Minibinder design against a HicB family antitoxin

The target was the toxin-antitoxin system HicB family antitoxin from Mycobacteriaceae.

Target sequence: MEHHYTYRVEWSDERYEYTARCLEIRGLWVAAPTAQQALAMIEAEVEQNLRSNEELGLPLPTPLTEQNFSGRFMVRTSPSLHARLMVEATEQGVSLNQWVVQKLVDRRPSLDW

Starting binder: MSELEKALKREKESRLLYEFAIKSGFSDSEAKELVFQFNIALEYLSEEDENEDGKNEREYYRAYIKAVRKKLREFAKKYGFEEYLF

A model of the two together, with the target as the first chain:
């Protein structure tokens, strides 16, 4: 069965090993001396997890890359940050939402000093 | 419900799930992993989350818990373990 899950492999100074996890399955992770070994191990653990759930007729998580996102979400901030953003948005002549989106859009790398 | 009562009920449900997995032919390690994942789902749902983007994941975990508990109710009734139901 083919599932296009998202994996993260990282060096862990705490464990002195690479760790790997599947983003769609909370709490499932492995550690290994190399990144390649960690990735292979987490893929095997995920496969086993999915097989077990399928055998029991339990639902499987939807891959992150296949999910539909509405584009609407709530952000909780400090009152001071909220006020600052409102002032800035007003100065720019845009809504608070438009201003926040502008701030979140990834910035081009710049070498200006 | 007190924190002790919640913990005792969760422990009973975990035991029932483990036994269900063993009876279903899973290995000890597979059964333990199933119990672990079930408790991860419960922990996630106990957290407050008002974000719409988290809504899909919460819906998934709600369906997962519901499906597991349905299996556990059937198993418990079949073998007389109703006292373990949450």
């Amino acid at each position: 069965m083919e599932h296009h899950y998202t994996y993260r492999v990282e060096w862990s100074d705490e464990r002195y090993e690479y760790t790997a996890r599947c983003l769609e399955i909370r709490g499932l992770w492995v550690a290994a001396p190399t990144a390649q070994q960690a990735l292979a191990m987490i893929e095997a653990e995920v496969e086993q997890n999915l097989r077990s759930n399928e055998e029991l007729g339990l639902p499987l998580p939807t891959p992150l890359t296949e999910q539909n996102f509405s584009g609407r979400f709530m952000v909780r901030t400090s009152p001071s940050l909220h006020a600052r953003l409102m002032v800035e948005a007003t100065e720019q002549g845009v809504s608070l939402n438009q201003w926040v989106v502008q701030k979140l859009v990834d910035r081009r790398p710049s070498l200006d000093w | 419900m007190s924190e002790l009562e919640k913990a005792l009920k969760r422990e009973k449900e975990s035991r029932l799930l483990y036994e269900f997995a063993i009876k279903s032919g899973f290995s000890d390690s597979e059964a333990k992993e199933l119990v672990f994942q079930f408790n991860i789902a419960l922990e996630y749902l106990s957290e407050e989350d008002e974000n719409e983007d988290g809504k899909n994941e919460r819906e998934y975990y709600r369906a997962y818990i519901k499906a597991v508990r349905k299996k556990l109710r059937e198993f418990a009734k079949k073998y007389g373990f109703e006292e373990y139901l949450f």

All structures and effects described here are model predictions, and none has been checked by experiment.

Step 1. F36H/Y60V was predicted to bind worse than the starting design. Binder F36 had rested on target G27, while Y60 had covered the target's P59, L60 and P61 and hydrogen-bonded to the P59 backbone. Valine has neither that reach nor a hydroxyl, but the variant could not be placed reliably, so blame remained uncertain.

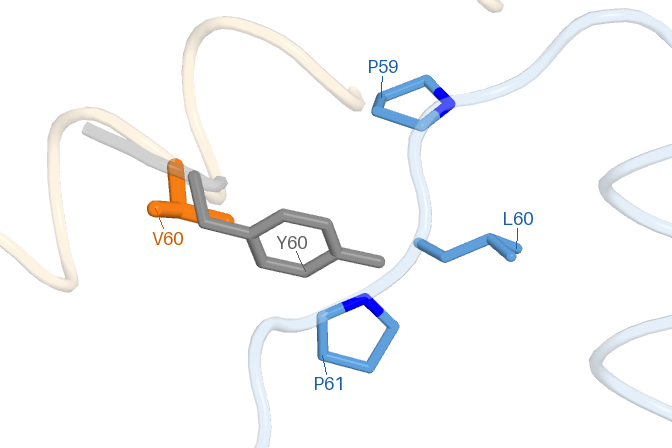
Y60V beside target P59, L60 and P61, with the old side chain gray, the new one orange and target residues blue. Here and below, any dashes link polar atoms that lie close in one sampled model; the text counts only contacts that most of the models share.

Step 2. L34M/Y64V was expected to hurt. Binder M34 packed against target L56, which leucine had only grazed, but V64 kept just target P59 and let go of L58. Binder Y60 also lost its backbone hydrogen bond. Reduced coverage of this nonpolar loop probably outweighed the gains.

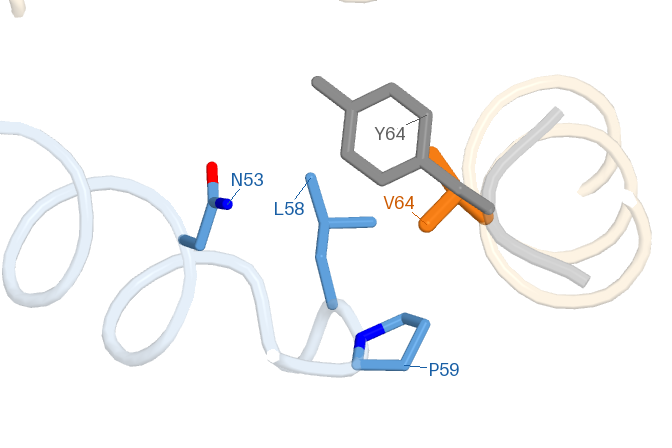
Y64V with target N53, L58 and P59.

Step 3. Y44F left predicted binding about the same, and the starting design remained the current lead. Either ring lay against target R26, suggesting that the hydroxyl contributed little.

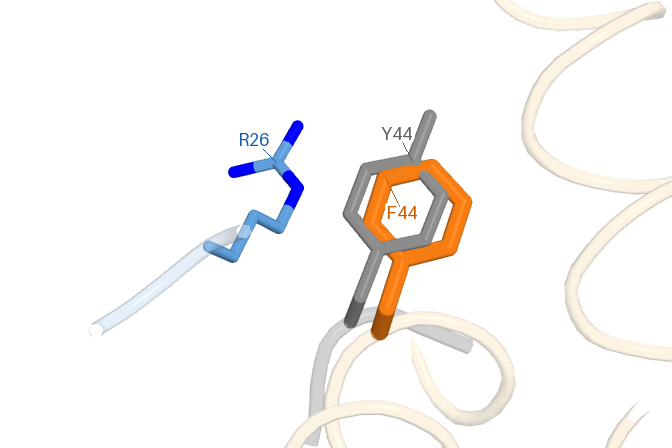
Y44F with target R26.

Step 4. The prediction for L34K/E52F was far worse binding, with no dependable pose. Binder L34 had sat at the edge of target N53, L56 and L58, a largely nonpolar spot where a charge could be costly. Binder E52 had merely brushed target S70 and R72. Neither mutation was tested alone.

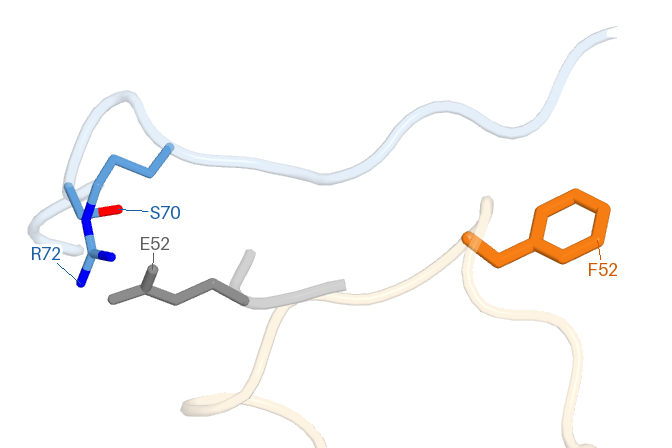
E52F, overlaid on the earlier pose, with target S70 and R72.

Step 5. S24A/I40Y was expected to hurt badly. Binder S24 had hardly reached target L56, whereas I40 in helix 2 had packed against target R26. A bulky tyrosine may not have fitted there, though no reliable complex emerged to show it.

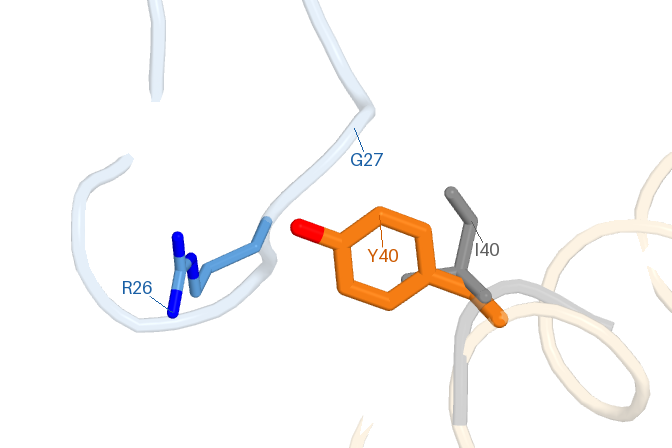
I40Y with target R26 and G27.

Step 6. Y60I alone was predicted to bind worse and gave no trustworthy pose. Isoleucine is hydrophobic but cannot reproduce tyrosine's flat face against target P59 to P61 or its backbone hydrogen bond. Greasiness alone was apparently insufficient at this helix 3 position.

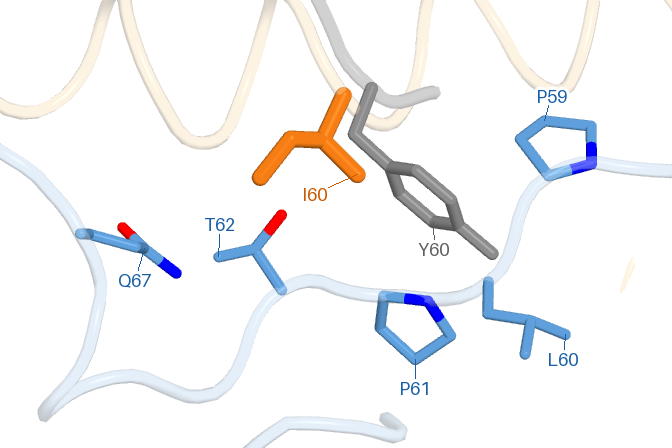
Y60I with target P59, L60, P61, T62 and Q67.

Step 7. E33Q/E52K was expected to help and became the current lead. The contacts did not explain why: binder position 33 still only skimmed target L28, and K52 found no lasting partner. Removing negative charge might have suited the target's glutamate-rich surface.

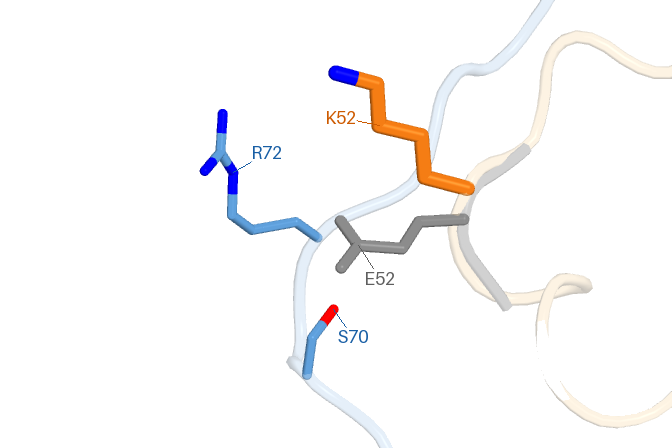
E52K with target S70 and R72.

Step 8. With I40K/Y60F, predicted binding was worse than for the current lead. Binder F60 still covered target P59 to P61 but lost the backbone hydrogen bond. Binder K40 moved from target R26 to G27, perhaps repelled by the arginine, and binder Q37 lost its bond to the R26 backbone. Either mutation could have been responsible.

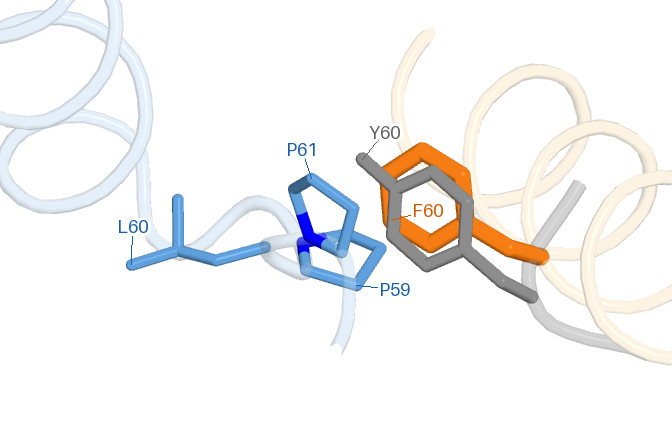
Y60F with target P59, L60 and P61.

Step 9. E50L/D53W was expected to make little difference and was not kept. In the binder's loop, L50 gave up the salt bridge to target R76, while W53 lay on target R26 instead of F73. Binder Y64 gained a hydrogen bond to target N53 as Q37 lost its own to R26, so gains and losses may have cancelled.

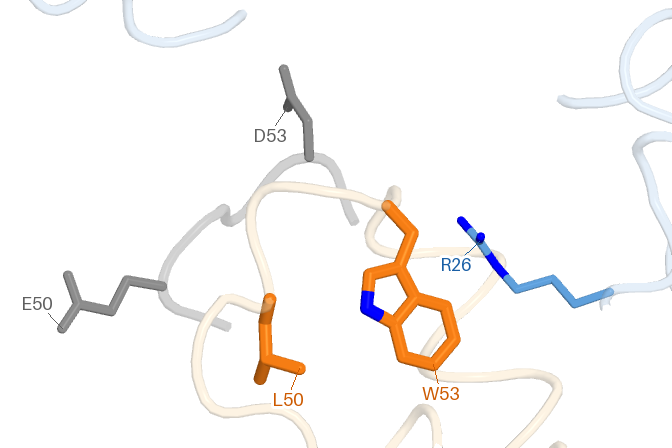
D53W and E50L with target R26, the old binder overlaid on the new pose.

Step 10. D53Y/N56Q was predicted to bind worse, despite new contacts. Binder Q56 reached target Q67 and hydrogen-bonded to the N68 backbone, and binder Y53 moved from target F73 to R26. However, binder Y61 lost its packing on R26 and Q37 its bond there. The new ring may have displaced a better partner for the arginine.

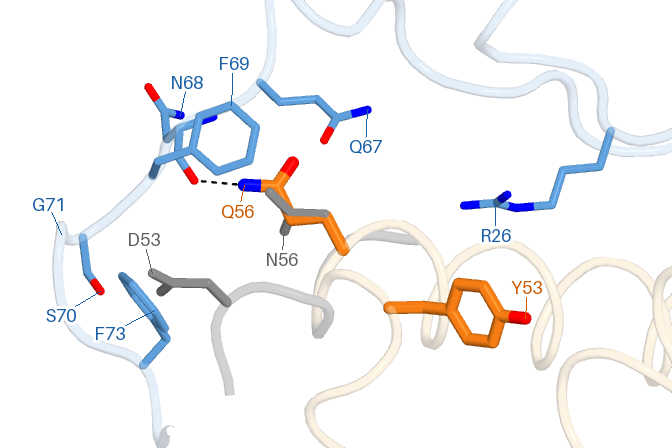
N56Q and D53Y with target R26, Q67, N68, F69, S70, G71 and F73.

Step 11. F26L/L34I was predicted to bind better and was carried forward. Binder L26 retained target S52, E55 and L56, while I34 extended its packing from L56 to S52 and N53. Binder A21 also reached target L56, Q37 switched its hydrogen bond to target N49, and Y64 bonded to target N53. Together, the aliphatic side chains seemed to seat this target helix more snugly.

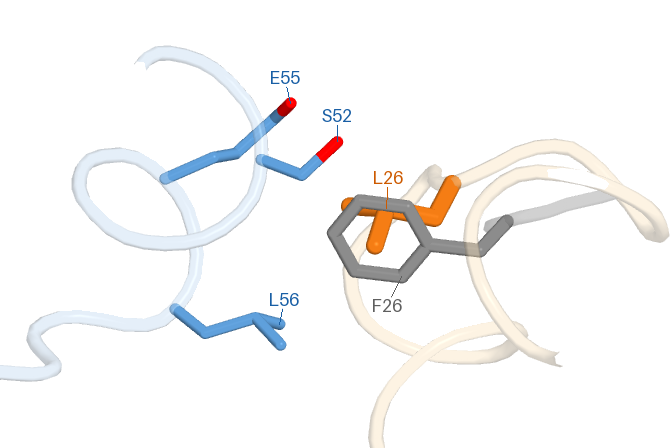
F26L with target S52, E55 and L56.

Step 12. E50R/Y64E was expected to hurt severely, and its position on the target was uncertain. Binder R50 put a like charge where glutamate had paired with target R76. Since losing that bridge had been tolerated in step 9, the likelier cause was binder E64, which replaced the ring over target N53, L58 and P59 with a carboxylate.

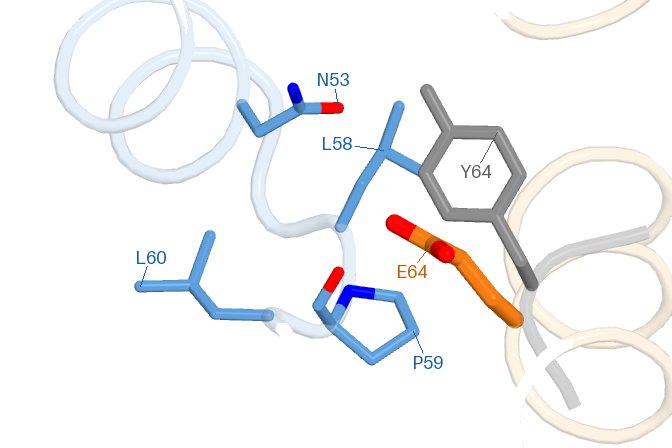
Y64E, overlaid on the earlier pose, with target N53, L58, P59 and L60.

Step 13. For L26F/Y64F, the model predicted worse binding. Binder F26 touched the same residues as leucine, while F64 kept target L58 and P59 but lost N53. Binder A21, Q37 and A67 also lost contacts. The bulkier residue 26, the missing hydroxyl or both may have loosened the fit.

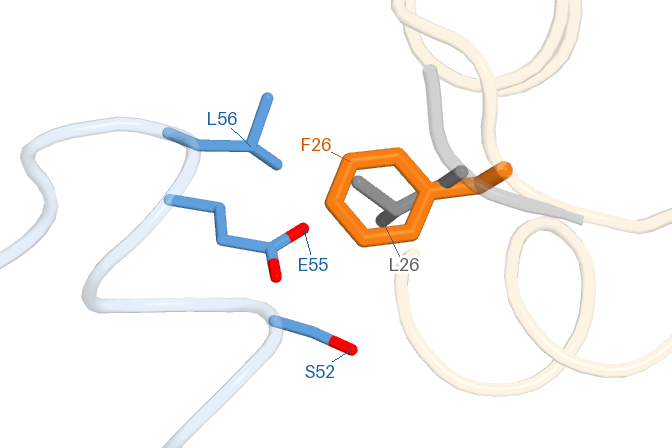
L26F with target S52, E55 and L56.

Step 14. F20L/E30D came out roughly neutral in the prediction and was set aside. Binder L20 largely withdrew from target L56, while the shorter D30 preserved both packing and a hydrogen bond with target Q48. The ring at position 20 therefore appeared dispensable.

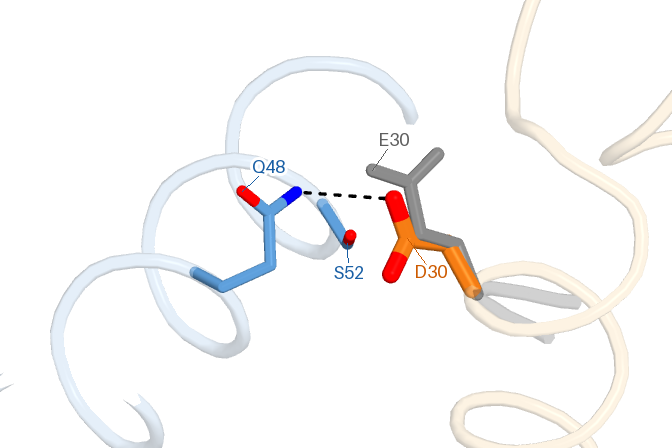
E30D with target Q48 and S52.

Step 15. I40S/Y64W was expected to hurt. Binder W64 still hydrogen-bonded to target N53 and covered L58 and P59, though it no longer packed on N53. The small, polar S40 abandoned target R26 and scarcely reached G27, plausibly the greater loss.

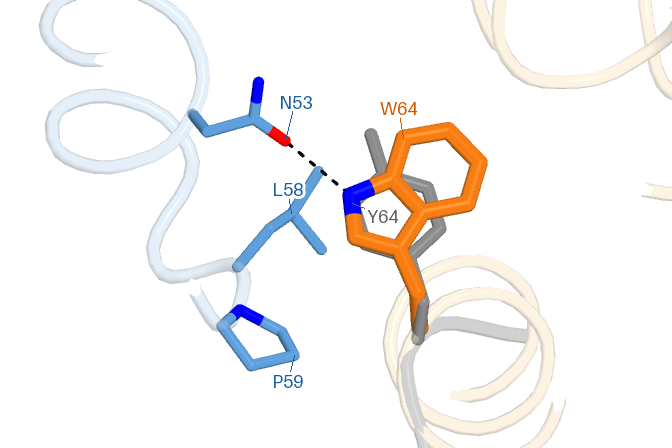
Y64W with target N53, L58 and P59.

Step 16. On its own, I34Q was predicted to bind far worse. The binder shifted, and Q34 left target S52, N53 and L56 to pack against and hydrogen-bond with target W113. Binder Q37, E57 and Y64 lost interactions too. As with lysine earlier, this suggested that position 34 needed a nonpolar side chain to anchor helix 2.

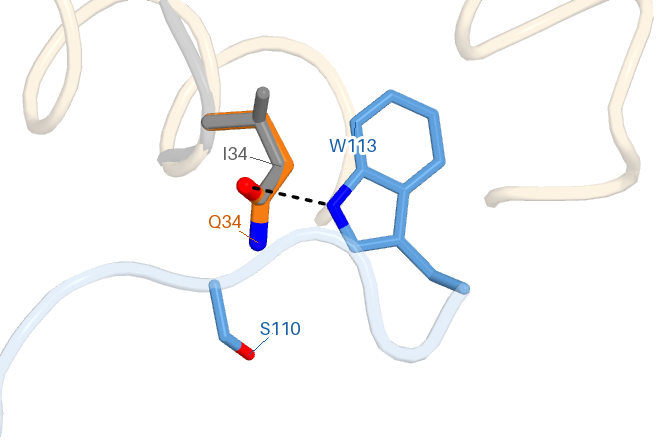
I34Q with target S110 and W113, the old binder overlaid on the new pose.

Step 17. Q37L was expected to help, and it became the current lead. Binder position 37 traded hydrogen bonds with target N49 and N53 for packing on G27 and L28. Binder Q33 now bonded to target E45 and N49, and I40 took over G27 from F36. Leucine probably suited this nonpolar patch while its neighbour met the polar groups.

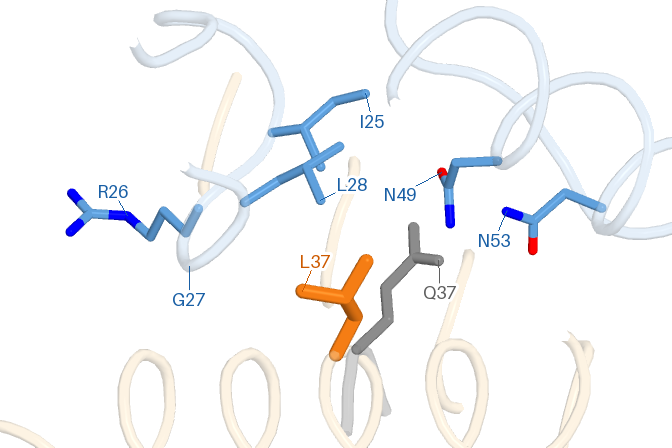
Q37L with target I25, R26, G27, L28, N49 and N53.

Step 18. F36M/E50D produced no real change in predicted binding and was not adopted. Binder position 36 stayed at the fringe of target G27. Binder D50 formed a salt bridge with target R76, which E50 had by then almost left, again suggesting that this pairing mattered little.

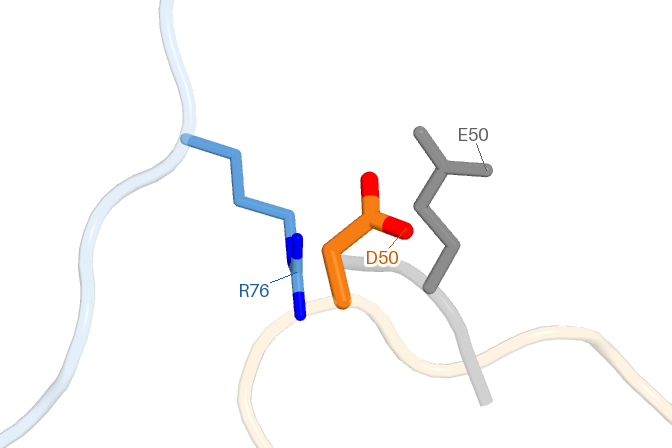
E50D with target R76.

The best design was that of step 17, carrying F26L/E33Q/L34I/Q37L/E52K. It was predicted to bind far better than the start, with a confidently modelled interface.

Final binder: MSELEKALKREKESRLLYEFAIKSGLSDSEAKQIVFLFNIALEYLSEEDENKDGKNEREYYRAYIKAVRKKLREFAKKYGFEEYLF

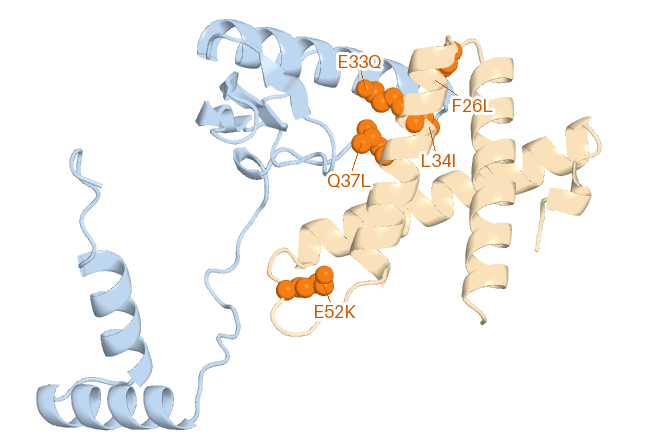
The final complex, with the target pale blue, the binder pale orange and side chains that differ from the start as orange spheres.

The predictions favor a binder that covers three neighbouring parts of this target. At the helix bearing target S52 to L56, they favor aliphatic side chains, with binder L26 and I34 working as a pair. Along the target's L58 to P61 loop, they favor tyrosines at binder 60 and 64, which combine ring packing with hydrogen bonds to the P59 backbone and N53. Around target R26 to L28, they favor medium-sized hydrophobic residues at binder 37 and 40, with a ring at 44, Y61 and the E57 salt bridge surrounding the arginine. Binder Q33 supplies polar partners for target E45 and N49.

Binder positions 20, 30, 36 and 50 appeared tolerant of the changes that left predicted binding level. The predictions argue against polar or charged residues at 34, replacing either tyrosine at 60 or 64, and bulky, charged or very small residues at 40, although the evidence for 40 and 64 came only from paired mutations.